Shaping a minibinder for a DUF3293 protein

A leucine sits in a loop of the target, an oily side chain between a negatively charged aspartate and a positively charged lysine. The target is a DUF3293 domain-containing protein from Gallaecimonas, and the sequence here may be a single domain of it.

Target sequence: MELWQLYQNTVFLMPKTPSRRLAFAIVTAHNPRGKALGEEANHYRDQRLEAELLGAGFHPLPLWGCSPDLKHREKSWAVVMAKTRAVELGLRLEQNAIYWVEQDRLYLVPCLLTEDECCLGRFSERLFDAELGGPGGF

Starting minibinder, 68 residues: MSLEDFTPDLKAKIVKFVLRKAAESESPEELRRNYSEFKRLFSGSLSEEEFEKVFREFMEELERERSR

In silico complex, binder last:
Amino acid sequence: MELWQLYQNTVFLMPKTPSRRLAFAIVTAHNPRGKALGEEANHYRDQRLEAELLGAGFHPLPLWGCSPDLKHREKSWAVVMAKTRAVELGLRLEQNAIYWVEQDRLYLVPCLLTEDECCLGRFSERLFDAELGGPGGF
Amino acid sequence: MSLEDFTPDLKAKIVKFVLRKAAESESPEELRRNYSEFKRLFSGSLSEEEFEKVFREFMEELERERSR
């Protein structure tokens, strides 16, 4: 399965849901260029991303992006920022793509990859409550 | 997040999401023909009995929606 197709099937696990009226990006620091890193390296990158966003005055909300077979996951952040700034952030984090949500519509937005941006339907239809908790959760 | 952190209800919801995405381009007949492929996709995440139940529930829901 190509990465672009894999990204289109991501589900999201989030303990606190942003308002449906908001527009926001979903960005991860995990696995730059789609290459798996170890848990410790990914955790460090995630902490740096959170610190950068907070230091810049943003209010990121944590979530997990997961493959639909539940075998792979990436810690991510939902953050209200300009879409062009979110793409620049994804490029700086060496991400293949990011997600954009607007009026409950989910978009897969290329960064390093060259495919065209596409709408994946409603964000709320693949958003699930992550009340599960634990170290791997939130 | 690992598989053991998911409740049966959450697993069922995610499986139904995958099946609903497939239903956007596949007929109910095609979905039934691909049953074994979907079962294989979720092996290790759901038991065969769990998957069979969720698949049956989804197909019943799909048929009801098309009847309304």
């Amino acid at each position: 399965m190509e990465l672009w197709q894999l990204y289109q099937n991501t589900v999201f696990l989030m303990p606190k849901t942003p308002s449906r009226r908001l527009a926001f990006a979903i960005v991860t620091a995990h696995n730059p260029r789609g290459k798996a890193l170890g848990e410790e390296a990914n955790h460090y990158r995630d902490q740096r991303l959170e610190a950068e966003l907070l230091g810049a005055g943003f209010h990121p909300l944590p979530l997990w992006g997961c493959s639909p077979d539940l075998k792979h996951r990436e810690k991510s952040w939902a953050v209200v920022m300009a879409k062009t700034r979110a793409v620049e952030l994804g490029l700086r984090l060496e991400q293949n793509a990011i997600y954009w949500v607007e009026q409950d519509r989910l978009y897969l937005v290329p960064c390093l990859l060259t495919e065209d941006e596409c709408c994946l339907g409603r964000f709320s239809e693949r958003l699930f409550d992550a009340e599960l908790g634990g170290p791997g959760g939130f | 997040m690992s598989l053991e952190d998911f409740t049966p209800d959450l697993k069922a919801k995610i499986v139904k999401f995958v099946l609903r995405k497939a239903a956007e381009s596949e007929s109910p007949e095609e979905l039934r023909r691909n049953y074994s492929e979907f079962k294989r996709l979720f092996s290790g995440s759901l038991s065969e009995e769990e998957f069979e139940k969720v698949f049956r529930e989804f197909m019943e829901e799909l048929e009801r929606e098309r009847s309304r």

Every structure and outcome below is computed, with nothing measured in a lab. Each candidate adds binder mutations to the best design so far, called the reference, and is compared with it.

Problem: What do L10Q and I14V in helix 1, with R40E in helix 2, do to the interaction?

Solution: They are predicted to loosen it, so the starting design stays the reference. The mutations reduce hydrophobic surface and reverse a charge, but neither design can be placed reliably on the target, so contacts cannot explain the result.

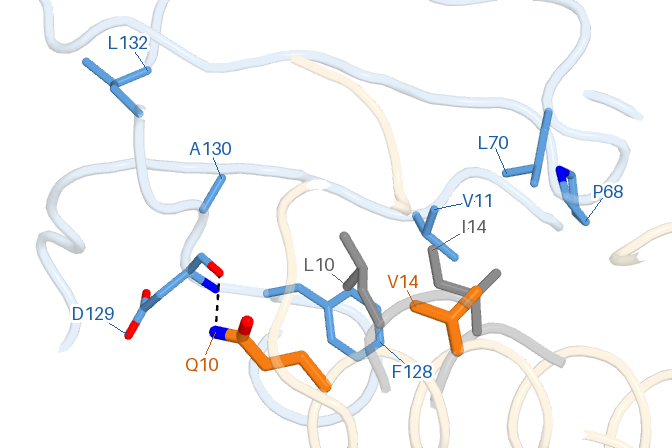
I14V and L10Q near target V11, L70 and F128, with old side chains gray, new ones orange and target residues blue. Only one of the repeated predictions is pictured each time, with dashes for its possible hydrogen bonds; the discussion ignores those that don't recur across predictions.

Problem: Is the candidate with loop mutations M1L and S45T, plus I14A in helix 1, going to bind worse?

Solution: No, it is predicted to bind far better, and it becomes the reference. The binder now has a well-defined pose. Its L1 rests against target W64, R73 and G136, with a backbone hydrogen bond to R73. Binder A14 and T45 both touch target L70, the loop leucine, and T45 hydrogen bonds to the backbone of target D69. A small alanine may let the helix approach that loop, though the mutations share the credit.

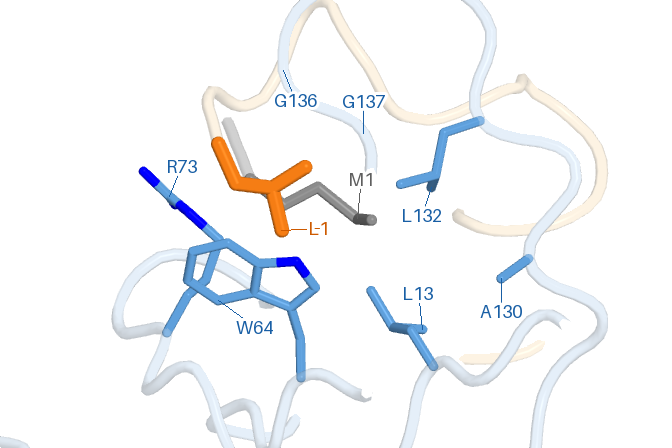
M1L beside target W64, R73 and G136.

Problem: Can I order L3F, in the N-terminal loop, without worrying about losing binding?

Solution: No, predicted binding drops sharply. Binder L3 lies against target L70, whereas F3 meets target R73, and binder F6 loses target L13. The larger, flat ring seems to rearrange the interface instead of filling the leucine's place.

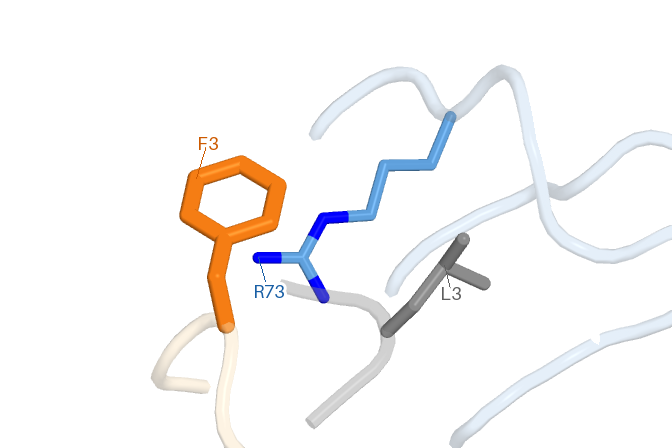
L3F near target R73, with the old binder overlaid on the new pose.

Problem: Do the loop mutations L3Q and T45H render the binder less effective?

Solution: Yes, much less effective in the model. Polar Q3 gives up target L70 and finds no lasting partner. Binder H45 still touches that leucine, but the hydrogen bond shifts from the backbone of target D69 to that of L70. Binder L1 also loses target W64 and its bond to target R73. Either mutation could be responsible.

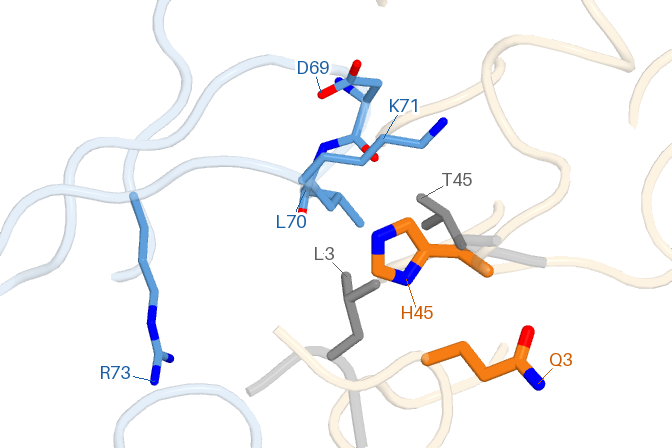
T45H and L3Q with target D69, L70, K71 and R73.

Problem: What happens to the interaction with S2Y in the N-terminal loop and L10Y and F17S in helix 1?

Solution: It is predicted to loosen greatly, and no reliable pose remains. In the reference, S2 only grazes target R73, but L10 covers target L13 and F128, and F17 leans on target V11 and R126. Crowding position 10 or stripping the ring from position 17 could each spoil that packing.

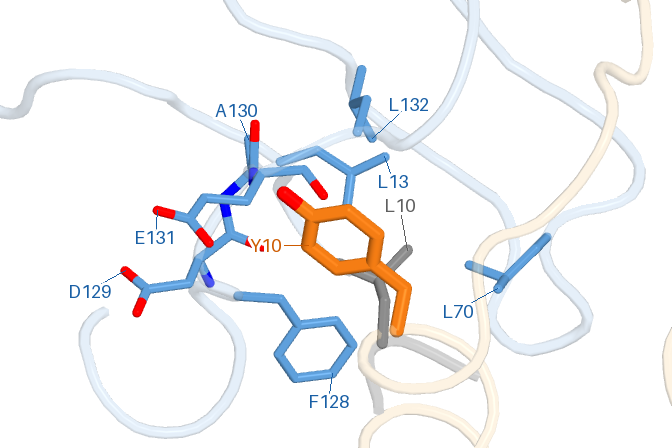
L10Y, overlaid on the earlier pose, near target L13, L70 and F128.

Problem: Will L10P and S25T in helix 1, with F42Y in helix 2, make binding worse?

Solution: Yes, far worse by prediction, with no dependable placement. In the reference, S25 has no stable target contact, F42 touches target P68 and D69, and L10 meets target L13 and F128. Proline lacks the backbone NH that a helix relies on, making L10P a natural suspect, though it is not tested alone.

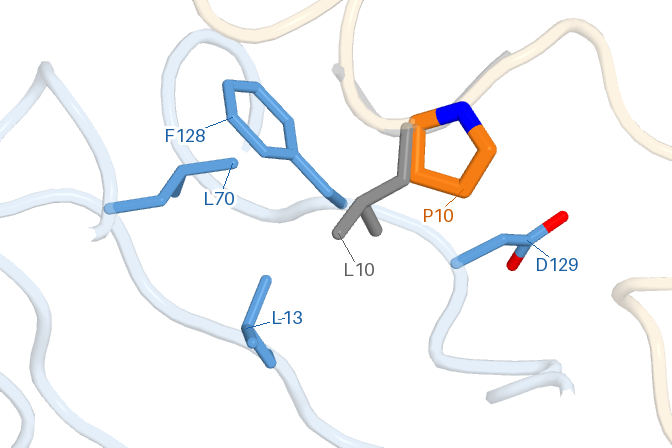
L10P, overlaid on the earlier pose, with target L13, L70, F128 and D129.

Problem: Can I order L41Y, in helix 2, without risking binding?

Solution: Yes, binding is expected to improve, and this is the new reference. Binder L41 touches target D69, while Y41 spans both P68 and D69. Aromatic rings stack well on proline, which may explain the gain, even though binder F42 gives up target P68 and position 41 loses its backbone hydrogen bond to target K71.

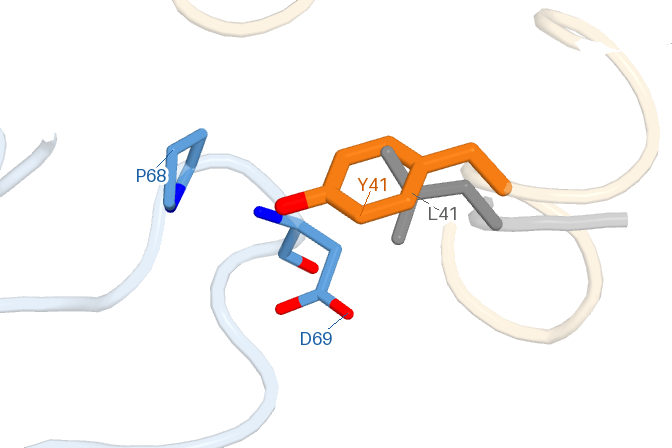
L41Y beside target P68 and D69.

Problem: Do F6I in the N-terminal loop and F17W in helix 1 make the binder less effective?

Solution: No, it is predicted to be more effective, and both mutations join the reference. Binder I6 keeps target L13 and L70 but lets go of R73 and L132. Binder W17 retains target V11 and R126 and extends to N9, P68 and F128. The backbone bond from binder Y41 to target K71 also returns. Tryptophan's broad ring plausibly covers its patch better, but its effect cannot be separated from that of F6I.

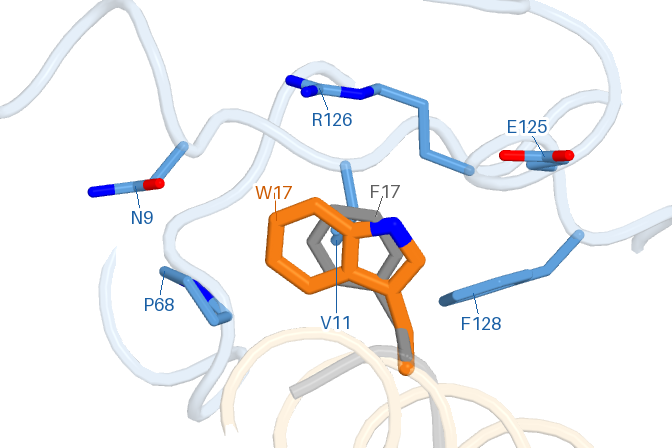
F17W among target N9, V11, P68, R126 and F128.

Problem: What do L3I in the N-terminal loop and F42I in helix 2 do to the interaction?

Solution: They loosen the modelled interaction considerably. Binder I3 still touches target L70, but position 42 trades packing on target D69 for a glancing contact with K71. Binder W17 loses target F128, and binder Y41 loses target P68. Both replacements are hydrophobic, so shape appears to matter as well as oiliness.

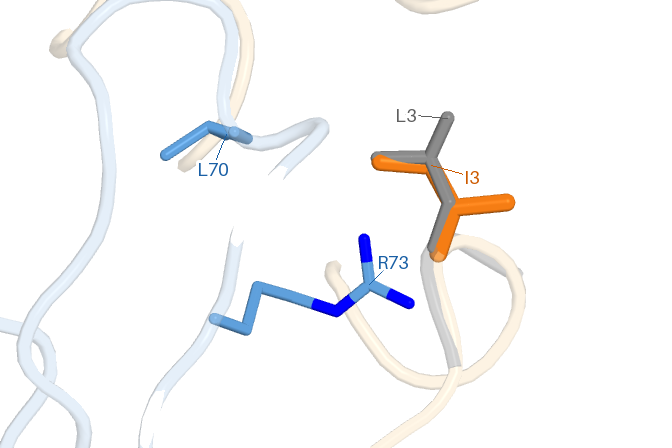
L3I with target L70 and R73.

Problem: Is the candidate with L10T and K11R, both in helix 1, going to bind worse?

Solution: No, it is predicted to bind about equally, and the reference is unchanged. Binder T10 keeps target F128 while dropping A130, and binder R11 lies against target L70 as the lysine does. Arginine likewise offers a long stem and a positive tip, and a smaller residue at position 10 seems tolerable alongside it.

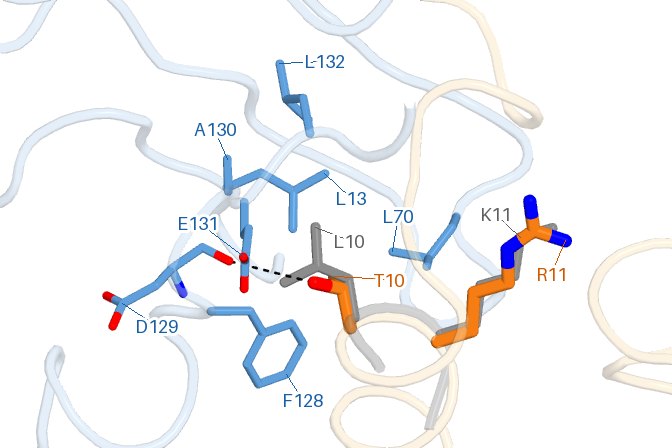
L10T and K11R near target L70, F128 and A130.

Problem: Can I safely order the loop mutations M1 in place of L1 (L1M) and T45S, together with A14I in helix 1?

Solution: No, binding is expected to fall steeply. These mutations restore the starting residues. Binder M1 leaves target W64, R73 and L132 for L13, while binder S45 keeps threonine's contacts. Binder I14 adds target V11 and F128 to its L70 contact, yet binder I6 loses target L70 and binder W17 loses target P68. The bulkier isoleucine may win its contacts at its neighbors' expense.

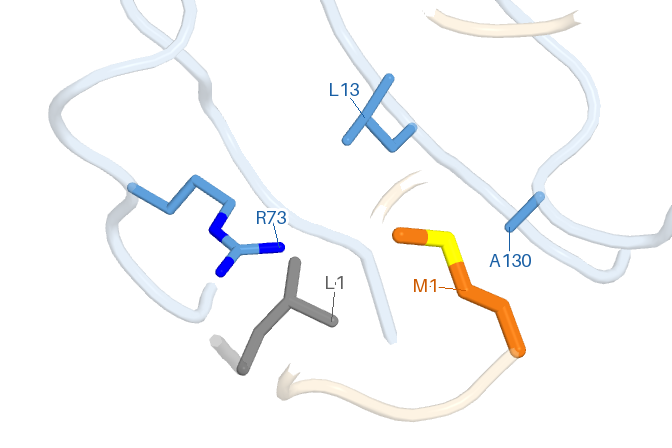
L1M near target L13, R73 and A130, with the old binder overlaid on the new pose.

Problem: Do the loop mutations L3E and T45Y, with Y41H in helix 2, render the binder less effective?

Solution: Yes, far less effective by prediction, and its position becomes uncertain. All the replaced residues engage the target's loop between P68 and K71. Glutamate puts a charge where leucine meets target L70, histidine offers target P68 a smaller ring, and tyrosine may be too large for threonine's place. Any of these could contribute.

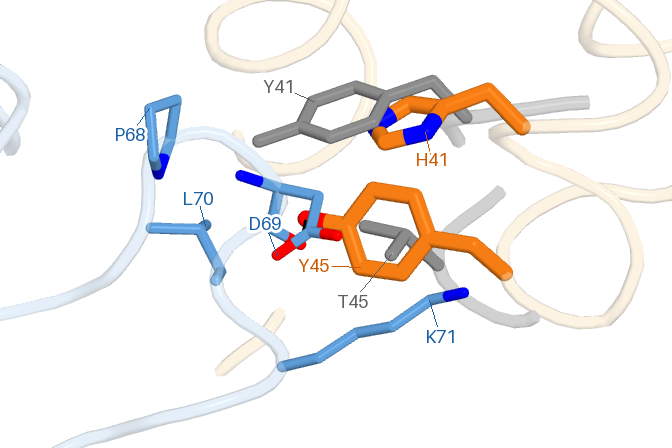
T45Y and Y41H with target P68, D69, L70 and K71.

Problem: How do D5L in the N-terminal loop and L10F in helix 1 affect the interaction?

Solution: They weaken it greatly in the model. Binder D5 only brushes target L132, G136 and G137, and L5 finds no consistent contact. Binder F10 keeps target F128 and swaps A130 for L13 and L70. The contacts do not readily explain so large a loss, though the ring may crowd the interface.

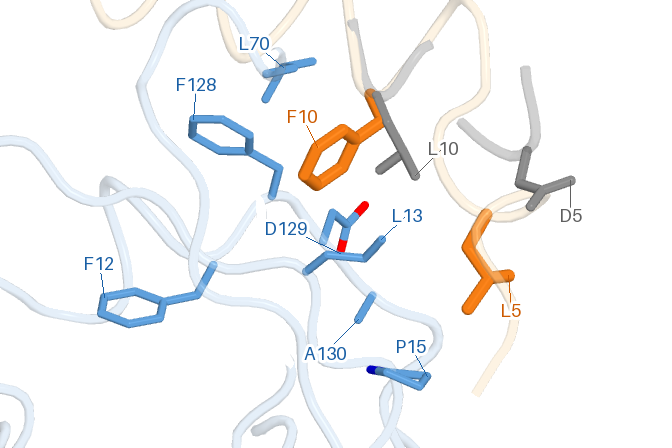
L10F and D5L, shown with target L13, L70, F128 and A130.

Problem: Is the W17K candidate, changed in helix 1, going to bind worse?

Solution: Yes, predicted binding is far worse, and this mutation alone leaves no trustworthy pose. A slim, flexible lysine probably cannot replace the ring spread across target N9, V11, P68, R126 and F128. Its positive charge may also be repelled by target R126.

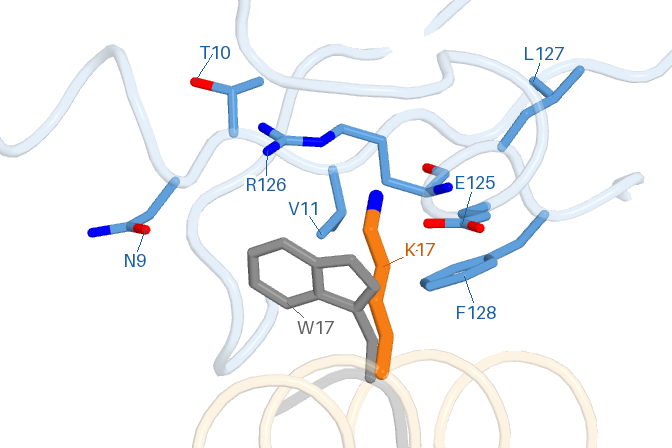
W17K, overlaid on the earlier pose, near target N9, V11, R126 and F128.

Problem: Can I order the loop mutation T45V without worrying about losing binding?

Solution: No, binding is expected to drop. Valine is close to threonine in shape but has a methyl in place of the hydroxyl. It keeps target L70 and also touches K71, but cannot hydrogen bond to the backbone of target D69. This close comparison suggests that the bond itself is valuable.

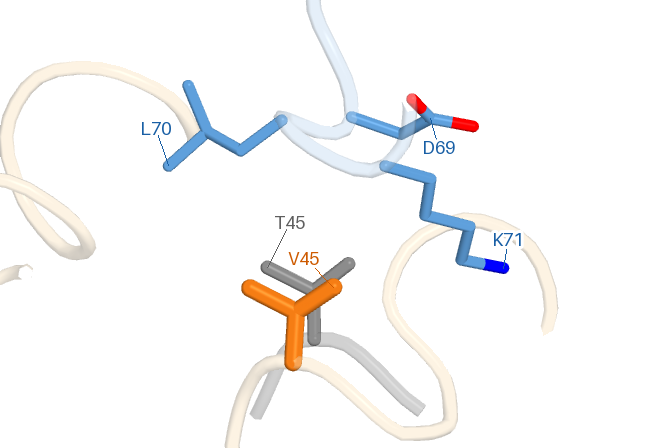
T45V beside target D69, L70 and K71.

Problem: Do A14Y and W17R, both in helix 1, leave the binder less effective?

Solution: Yes, much less effective as computed, with no settled pose. Tyrosine probably overfills the space where alanine meets target L70, while arginine removes an aromatic surface and brings a like charge toward target R126.

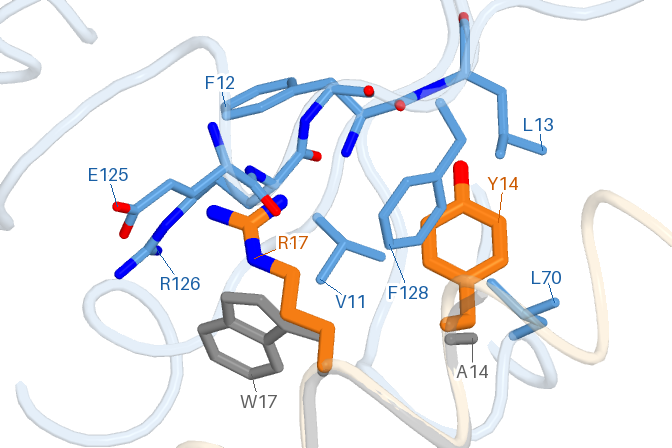
W17R and A14Y, overlaid on the earlier pose, with target V11, L70, R126 and F128.

Problem: What do K13A in helix 1 and Y41I in helix 2 do to the interaction?

Solution: They are predicted to loosen it. Binder A13 still touches target F128, as the lysine does. Binder I41 keeps the backbone bond to target K71 but loses tyrosine's packing on target P68 and D69 and its hydrogen bond to the D69 backbone. Although binder F42 picks up target P68, the missing tyrosine looks the likelier cause.

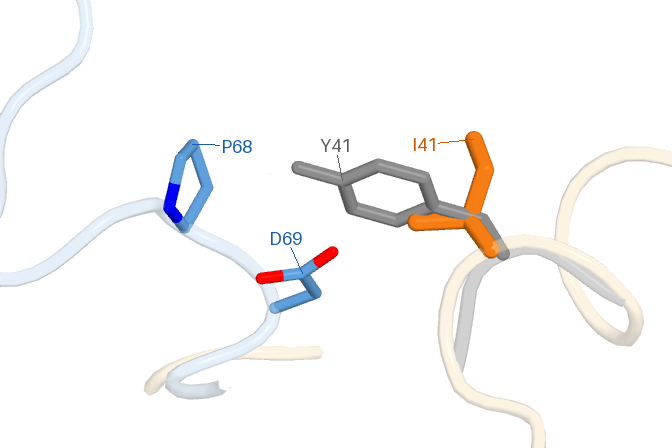
Y41I beside target P68 and D69.

The best design overall carries M1L, F6I, I14A, F17W, L41Y and S45T. It has a confidently modelled interface and is predicted to bind far better than the start.

Final sequence: LSLEDITPDLKAKAVKWVLRKAAESESPEELRRNYSEFKRYFSGTLSEEEFEKVFREFMEELERERSR

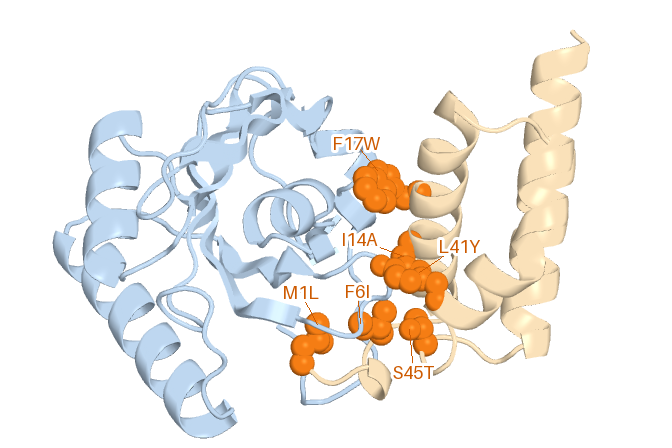
The final complex, with the target pale blue, the binder pale orange and side chains that differ from the start as orange spheres.

The predictions favor a binder that surrounds target L70 with closely fitting side chains: here L3, I6, K11, a small A14 and T45. They also favor polar contacts along the same target loop. Binder T45 and Y41 hydrogen bond to the backbone of target D69, and the backbones of binder Y41 and S43 bond to target K71.

Aromatic rings are favored at binder position 41, against target P68, and at position 17, across target V11, R126 and F128. Binder L1 supplies an aliphatic contact with target W64 and R73, while position 10 meets target F128 with leucine or, apparently, threonine. Single mutations support L3, W17, Y41 and T45 most directly; the other preferences rest on combined changes or modelled contacts.

The predictions argue against phenylalanine at binder position 3, lysine at 17 and losing the hydroxyl at 45. More tentatively, they discourage other replacements for L3, bulk at 14 or 45, proline or aromatic rings at 10, and replacing F42.